# Nanobody design against an MmcQ/YjbR family DNA-binding protein

Target, an MmcQ/YjbR family DNA-binding protein from Rhodobacterales: MTRAEFDTLCARHPGAVLSGPGELDAWKVGGKMFACFGHTDTRATNDDHAVVRCADAEMARMLIETGAAGKPAYFRGAWVRLDLAALDADEAAHRIAVSYDTIRAGLTKKAQAALPPRED

Starting nanobody (numbered sequentially along the chain): QVQLVESVGGLVQPGDSLRLSCAASGPTFSKYNMAWFRQVPGKEREFVSHITFKGITFYADSVEGRFTISRDSAKRTVYLQMNTLAPEDTAAYYCAASRIFSDRPYLESKYDSWGQGTLVTVSS

Modelled complex:
């Protein structure tokens, strides 16, 4: 998929905002990133990869070990790198939803209360 | 690449237990994620259970607490222990395998290899 298609999927989540000028290229909820672009080992363009959060580090390790996702350069533990060119829309939607829900659930109760309700 | 053969199923009474096994042939059993699905004739195949190559397990809500999936790498075999069987558990049971891990193990499209199926009948 393209970066623009990936952005469209991110933007559907309640309270999701794209970073502003001078910030890391990322989608955020409650001020925390749930998708990040441009943080790679190389100077690859922001259109090639996305880094997203898994439910936990064991899930991330299994995705990486079996080749479902790549290891991110600057994120450790529960984060994985997605190759956008090889990513289908159904898998992208799922990876984004897991990342968004995990990051949102980790926010303070005050920050969560300030966000629109989650979809059931 | 991997061939899967389920054990002979059976006819049992309500409340009985039955253990299914699935023997895998091929050089890389330790790298496969394994699952059981089941199908009632005329209905869609449904997810039963999944065990990752690292031994992490997943269960359908309808079988959780009654069924247990396990694996034995030395025997290249995956098992399904089915306890407290009821007539609604009557189905053809299929073993499935995948090299690629997915955290959505209920999706049939995530599996590369399938067994022929074995019939389990729980009398009413």
């Amino acid at each position: 998929m393209t970066r623009a298609e990936f952005d469209t999927l991110c933007a559907r989540h309640p309270g999701a905002v794209l970073s502003g000028p001078g910030e890391l290229d990322a989608w955020k909820v409650g001020g925390k990133m749930f998708a990040c672009f441009g943080h790679t080992d190389t100077r690859a363009t922001n259109d090639d990869h996305a880094v997203v959060r898994c439910a936990d580090a064991e899930m991330a390790r299994m995705l990486i070990e079996t080749g479902a996702a790549g290891k991110p350069a600057y994120f450790r533990g529960a984060w994985v790198r997605l190759d956008l060119a090889a990513l289908d829309a159904d898998e992208a939607a799922h990876r984004i939803a897991v990342s968004y829900d995990t990051i949102r659930a980790g926010l303070t109760k005050k920050a969560q209360a300030a966000l629109p309700p989650r979809e059931d | 690449q991997v061939q899967l053969v389920e054990s002979v199923g059976g006819l049992v009474q309500p409340g009985d237990s039955l253990r299914l096994s699935c023997a895998a042939s091929g050089p890389t059993f330790s790298k496969y994620n394994m699952a059981w699905f089941r199908q009632v004739p005329g209905k869609e195949r449904e997810f039963v259970s999944h065990i990752t190559f690292k031994g992490i397990t997943f269960y359908a809500d309808s079988v959780e607490g009654r069924f247990t999936i396990s694996r034995d790498s030395a025997k290249r075999t995956v098992y399904l222990q089915m306890n407290t069987l009821a007539p609604e558990d009557t189905a053809a049971y299929y073993c499935a395998a995948s090299r690629i891990f997915s955290d959505r193990p209920y999706l049939e499209s995530k599996y590369d290899s399938w067994g022929q199926g074995t019939l389990v009948t729980v009398s009413s």

All structures and binding effects described here are computed, not measured.

## Trial 1: D103V

Predicted consequence of D103V: greatly weakened binding. In the starting design, CDR3 residue D103 lies against the target's H94, hydrogen-bonds to it and forms a salt bridge with the target's R95. Valine can make neither polar interaction, a likely reason why the variant has no reliable modelled pose.

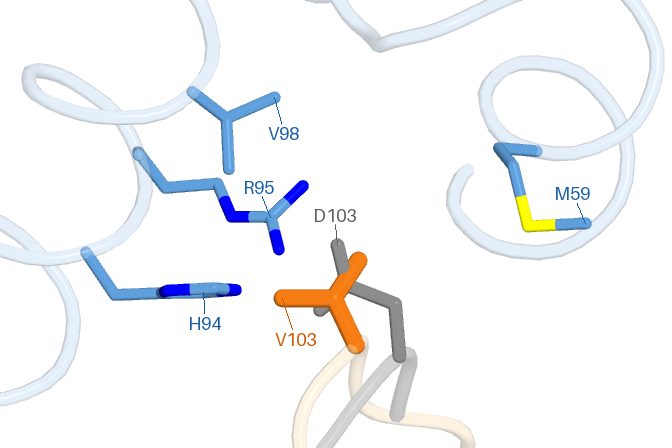
D103V overlaid on the earlier design's pose near target M59, H94, R95 and V98, with the old side chain gray, the new one orange and target residues blue. Each close-up shows one of several predicted models, with close polar atoms joined by dashes; the text follows the consensus of the predictions, so the two can differ.

## Trial 2: F101Y

The short version for F101Y: likely much worse binding. F101 in CDR3 sits among the target's helical residues M59, M62, L63 and T66, with a backbone hydrogen bond to T66. Tyrosine keeps all of this except M59, which the binder's D103 now touches. The added hydroxyl may be hard to accommodate in this mostly nonpolar patch.

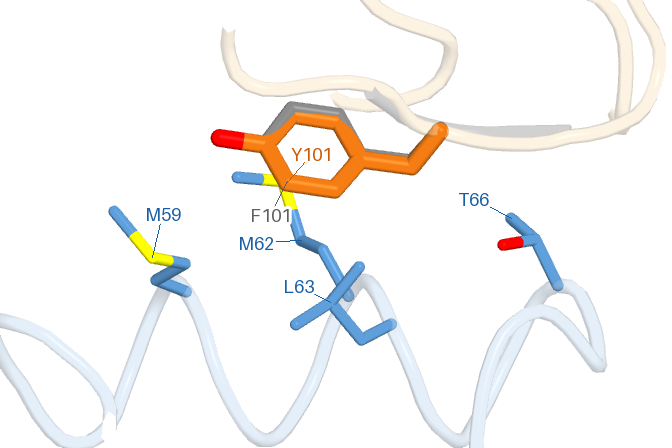
F101Y with target M59, M62, L63 and T66.

## Trial 3: F53V and I100Y

The F53V/I100Y mutant is classified as strongly affinity-reducing in the prediction. Originally, F53 in CDR2 covers the target's M62, E65 and T66, while I100 in CDR3 meets T66 and the target's loop residue A68. The variant cannot be placed with confidence. Shrinking one side chain and enlarging the other could spoil the fit around T66, but this trial cannot separate their effects.

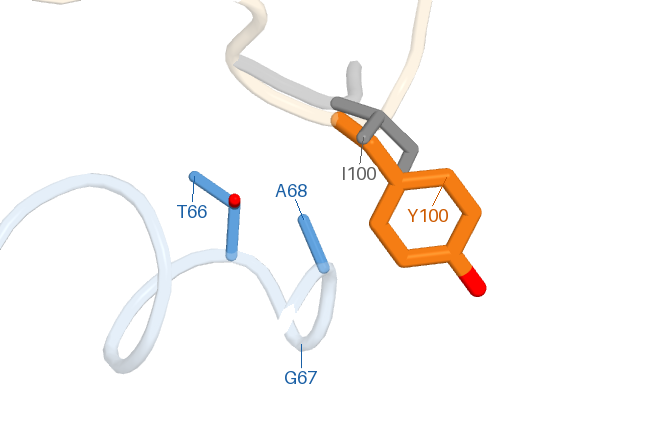
I100Y with target T66, G67 and A68.

## Trial 4: R104S

Against the target, the R104S variant is predicted to perform far worse than the running best. R104 in CDR3 forms salt bridges with the target's D90 and E91 and rests against its H94. Serine has neither the charge nor the reach to replace it, and no dependable pose emerges. This acidic spot appears to need a long, positive partner.

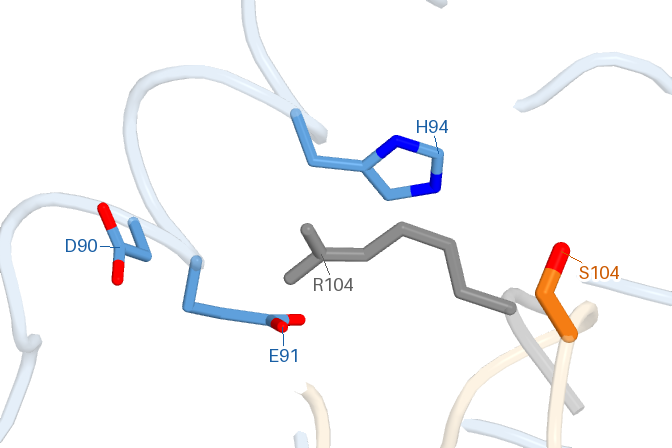
R104S with target D90, E91 and H94.

## Trial 5: T52Q

The T52Q variant is expected to bind the target much worse. T52 in CDR2 nestles against the target's M62, which glutamine only grazes. The binder's F53 also loses M62, and its I56 loses both M62 and the target's E58, although its D103 gains a contact with target M59. The longer side chain seems to dislodge its CDR2 neighbours from the helix.

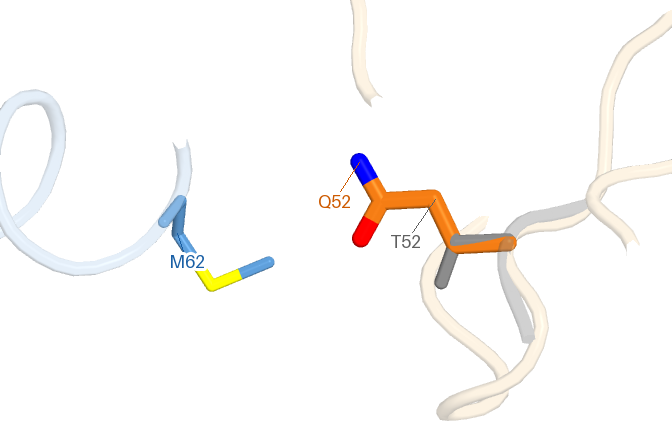
T52Q beside target M62, with the old binder overlaid on the new pose.

## Trial 6: R99L and R104N

Predicted consequence of R99L with R104N: sharply weakened binding. Both positions are in CDR3, where R99 only brushes the target's T66 and R104 pairs with its D90 and E91. The variant yields no trustworthy pose. Neutral asparagine cannot keep those salt bridges, which fits trial 4, though R99L may also contribute.

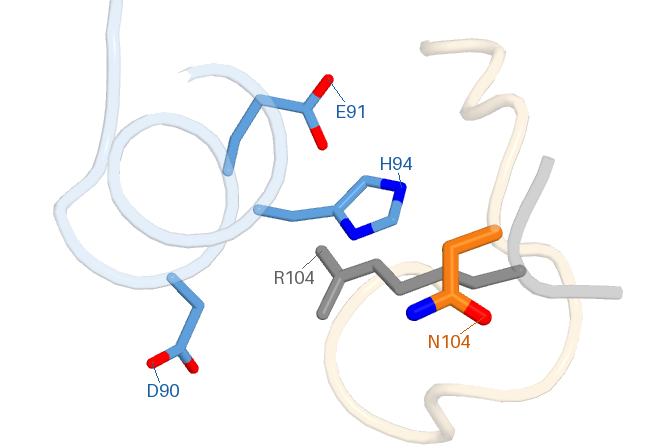
R104N with target D90, E91 and H94.

## Trial 7: F53W and I100T

The short version for F53W with I100T: likely much worse binding. Tryptophan at 53 keeps the target's E65 and T66 but loses M62, as does the binder's neighbouring K54. Threonine at 100 gives up the target's A68 and scarcely reaches T66. Nonpolar contact thins in both CDR2 and CDR3, so either substitution could be responsible.

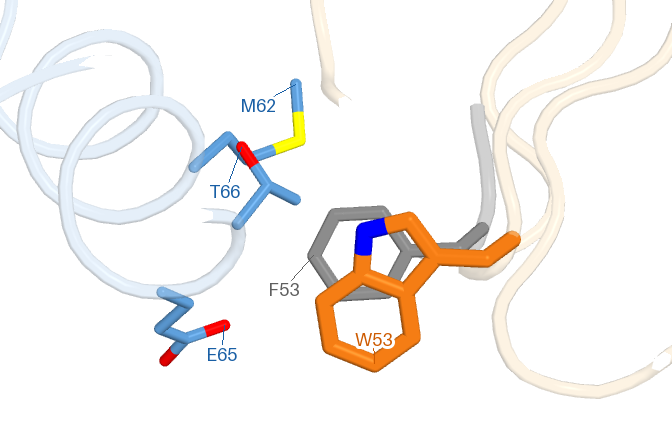
F53W with target M62, E65 and T66.

## Trial 8: I100V and F101M

The I100V/F101M mutant is classified, by computation, as strongly affinity-reducing. These adjacent CDR3 positions normally span the target from M59 to A68, and the variant's placement is uncertain. Both replacements are hydrophobic, but valine is shorter than isoleucine and methionine lacks a flat, rigid ring. Shape therefore seems to matter in addition to hydrophobicity.

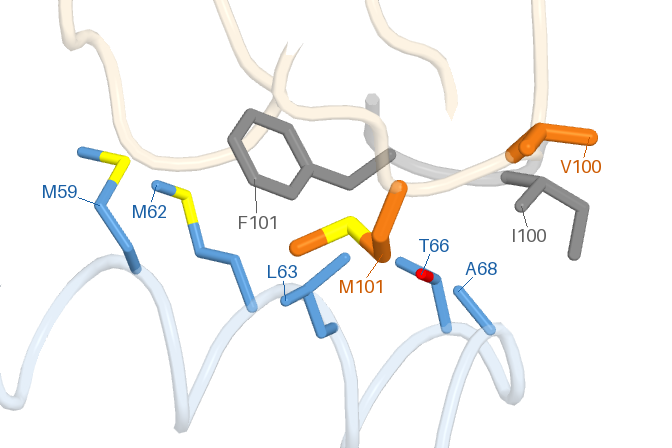
F101M and I100V overlaid on the earlier design's pose, with target M59, M62, L63, T66 and A68.

## Trial 9: I100L

Against the target, the I100L variant is predicted to perform on par with the running best. Leucine keeps the target's T66 and A68 and adds G67, while the binder's K54 slips off target M62. An aliphatic side chain of the same size appears to serve equally well where the helix gives way to a loop. With no clear gain, I100 stays.

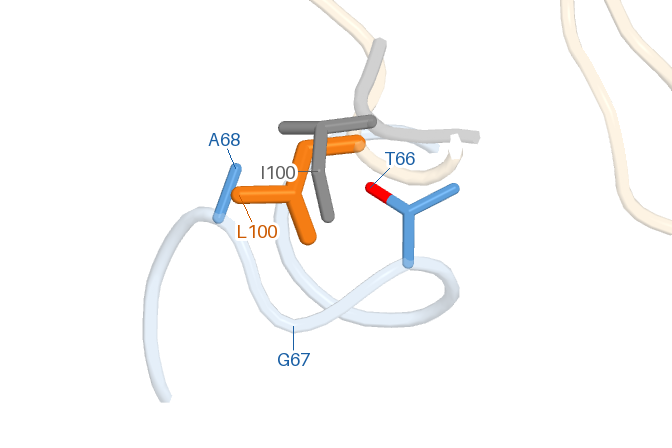
I100L with target T66, G67 and A68.

## Trial 10: F101R

The F101R variant is expected to bind the target far worse. The nanobody adopts a different pose, with R101 against the target's A68 and A86 and a backbone-to-backbone hydrogen bond to A86. The phenylalanine's contacts with target M59, M62, L63 and T66 are all gone from this position. Burying a charge among those residues is probably too costly.

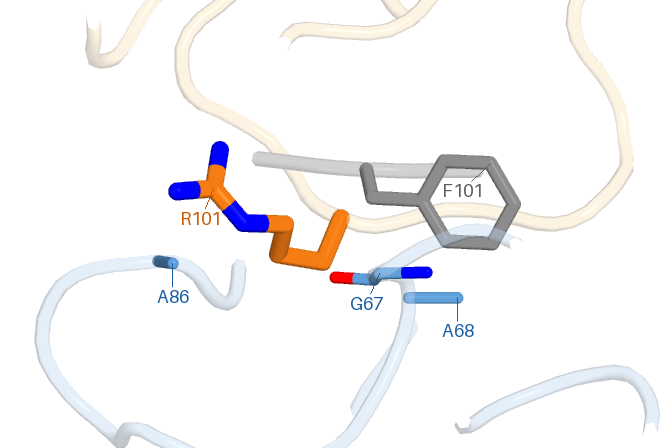
F101R with target G67, A68 and A86, the old binder overlaid on the new pose.

## Trial 11: I100P

Predicted consequence of I100P: greatly weakened binding. Proline still touches the target's A68 but loses T66. It also constrains the backbone right beside the binder's F101, which may add to the cost of the missing contact.

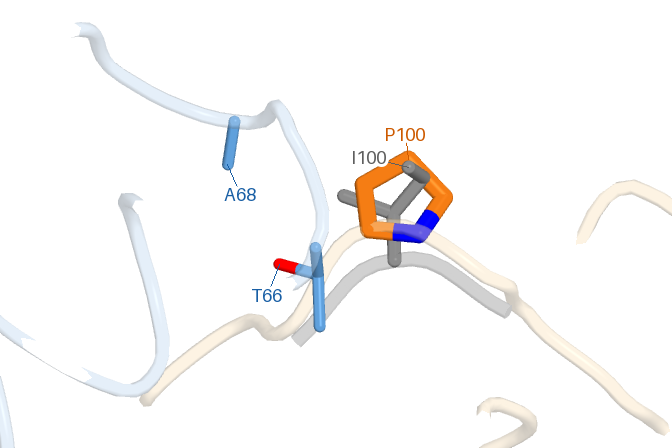
I100P with target T66 and A68.

## Trial 12: K54N and K110A

The short version for K54N with K110A: likely much worse binding. K54 in CDR2 forms a salt bridge with the target's E65 and lies along M62, close to the like-charged R61. K110 in CDR3 pairs with the target's E91. With both lysines replaced, no convincing pose is found. Losing charge pairing on both target helices is a plausible cause, though each lysine's share is unknown.

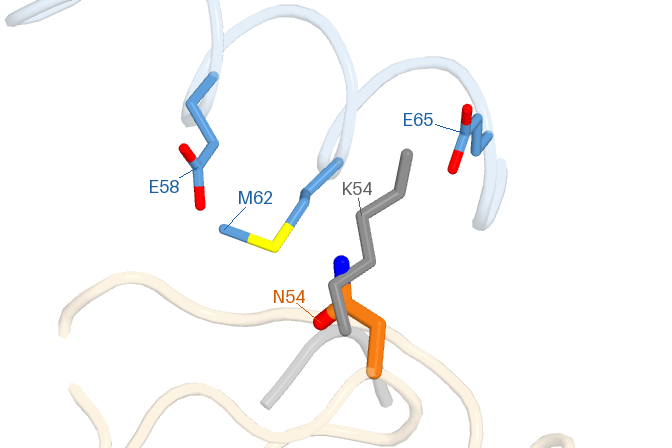
K54N with target E58, M62 and E65.

## Trial 13: T28K and I100Y

The T28K/I100Y mutant is classified as affinity-reducing in the prediction. Position 28 in CDR1 has no stable contact with the target before or after. Tyrosine at 100 retains the target's T66 and A68 and adds G67, while the binder's K54 loses target M62. Leucine gives the same pattern in trial 9 without a penalty, so the contacts do not explain this drop.

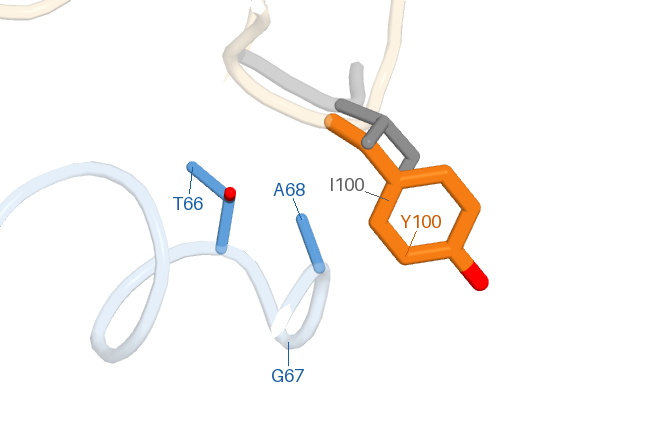
I100Y with target T66, G67 and A68.

## Trial 14: K54R and R99P

Against the target, the K54R/R99P variant is predicted to perform better than the running best. Arginine at 54 keeps the salt bridge with the target's E65 and the contact with M62, and in this model it is no longer close to the target's R61. Proline at 99 only skims the target's T66, as arginine does before it. Arginine's broader charged group may suit E65, or proline may steady CDR3, but neither is tested alone. Both substitutions are carried forward in the new running best.

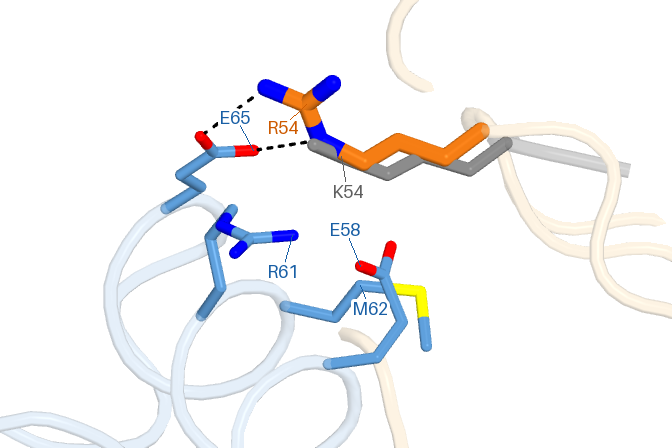
K54R with target E58, R61, M62 and E65.

## Trial 15: F101Y and D103Y

The F101Y/D103Y variant is expected to bind the target far worse than the new running best, and its pose is unresolved. F101Y, already unfavorable alone in trial 2, again brings a hydroxyl to the patch around the target's M59 and L63. D103Y replaces the carboxylate facing the target's H94 and R95 with a bulky, uncharged ring, which probably compounds the problem.

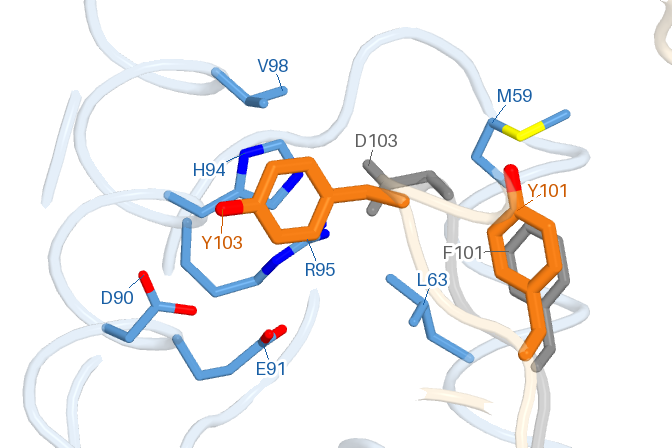
F101Y and D103Y overlaid on the earlier design's pose, with target M59, L63, D90, E91, H94, R95 and V98.

## Trial 16: T52I and D103Y

Predicted consequence of T52I with D103Y: sharply weakened binding. The model settles on no clear pose. Isoleucine adds bulk where threonine meets the target's M62, and tyrosine cannot form the salt bridge with the target's R95. Either could be harmful, judging by trials 5 and 1, but their effects cannot be told apart here.

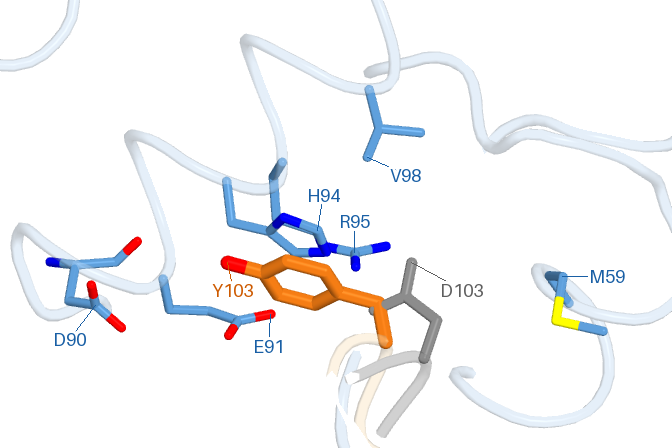
D103Y overlaid on the earlier design's pose, with target M59, D90, E91, H94, R95 and V98.

## Trial 17: T52S

The short version for T52S: likely better binding. Serine touches the target's M62 just as threonine does, so the contact alone does not explain the gain. Dropping a methyl group may let CDR2 settle more comfortably against the helix, consistent with the poor results for variants carrying the larger glutamine or isoleucine. T52S joins the running best.

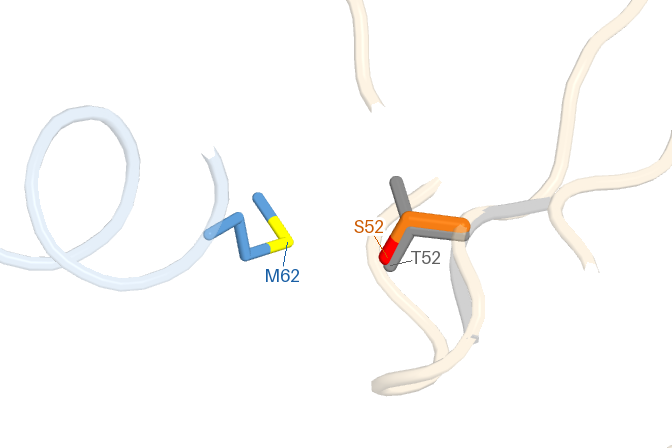
T52S with target M62.

## Final design

The best design overall carries T52S, K54R and R99P. It has a confidently modelled interface and is predicted to bind better than the starting nanobody.

Final sequence: QVQLVESVGGLVQPGDSLRLSCAASGPTFSKYNMAWFRQVPGKEREFVSHISFRGITFYADSVEGRFTISRDSAKRTVYLQMNTLAPEDTAAYYCAASPIFSDRPYLESKYDSWGQGTLVTVSS

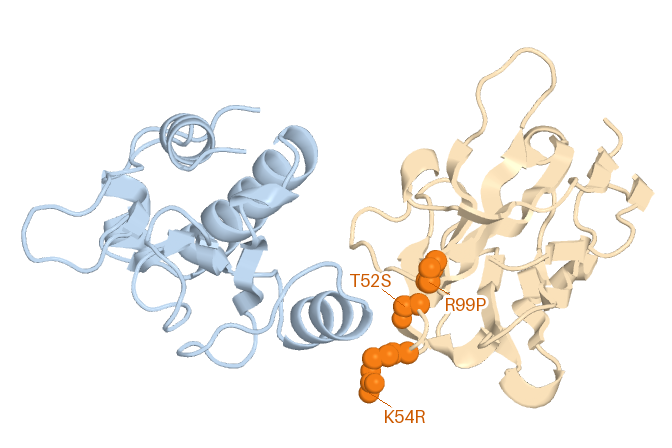
The whole final complex, with the target pale blue, the binder pale orange and the side chains that differ from the start as orange spheres.

## What this target wants from a binder

The predictions favor close nonpolar packing on the target helix bearing M59, M62, L63 and T66. The binder's F101 is central here and does best as phenylalanine, with even tyrosine faring poorly. The binder's F53 and I56 also cover M62, and its F58 touches M59 in the final model. Binder position 52 favors a small side chain, serine above all. Position 100, beside the target's A68, accepts isoleucine or leucine. Proline is tolerated at binder position 99, alongside K54R, but not at 100.

Around this patch, the predictions favor complementary charges. In the final model, the binder's R54 forms salt bridges with the target's E58 and E65 despite lying against the positive R61. On the other target helix, H94 and R95 call for the binder's acidic D103, while D90 and E91 pair with its R104, supported by its K110 at E91.

The changes to avoid, on these predictions, are removing the charge at binder position 103 or 104, adding a hydroxyl or a charge at 101, and enlarging 52. Replacing F53 or K110 also looks risky, although each is changed only together with another position.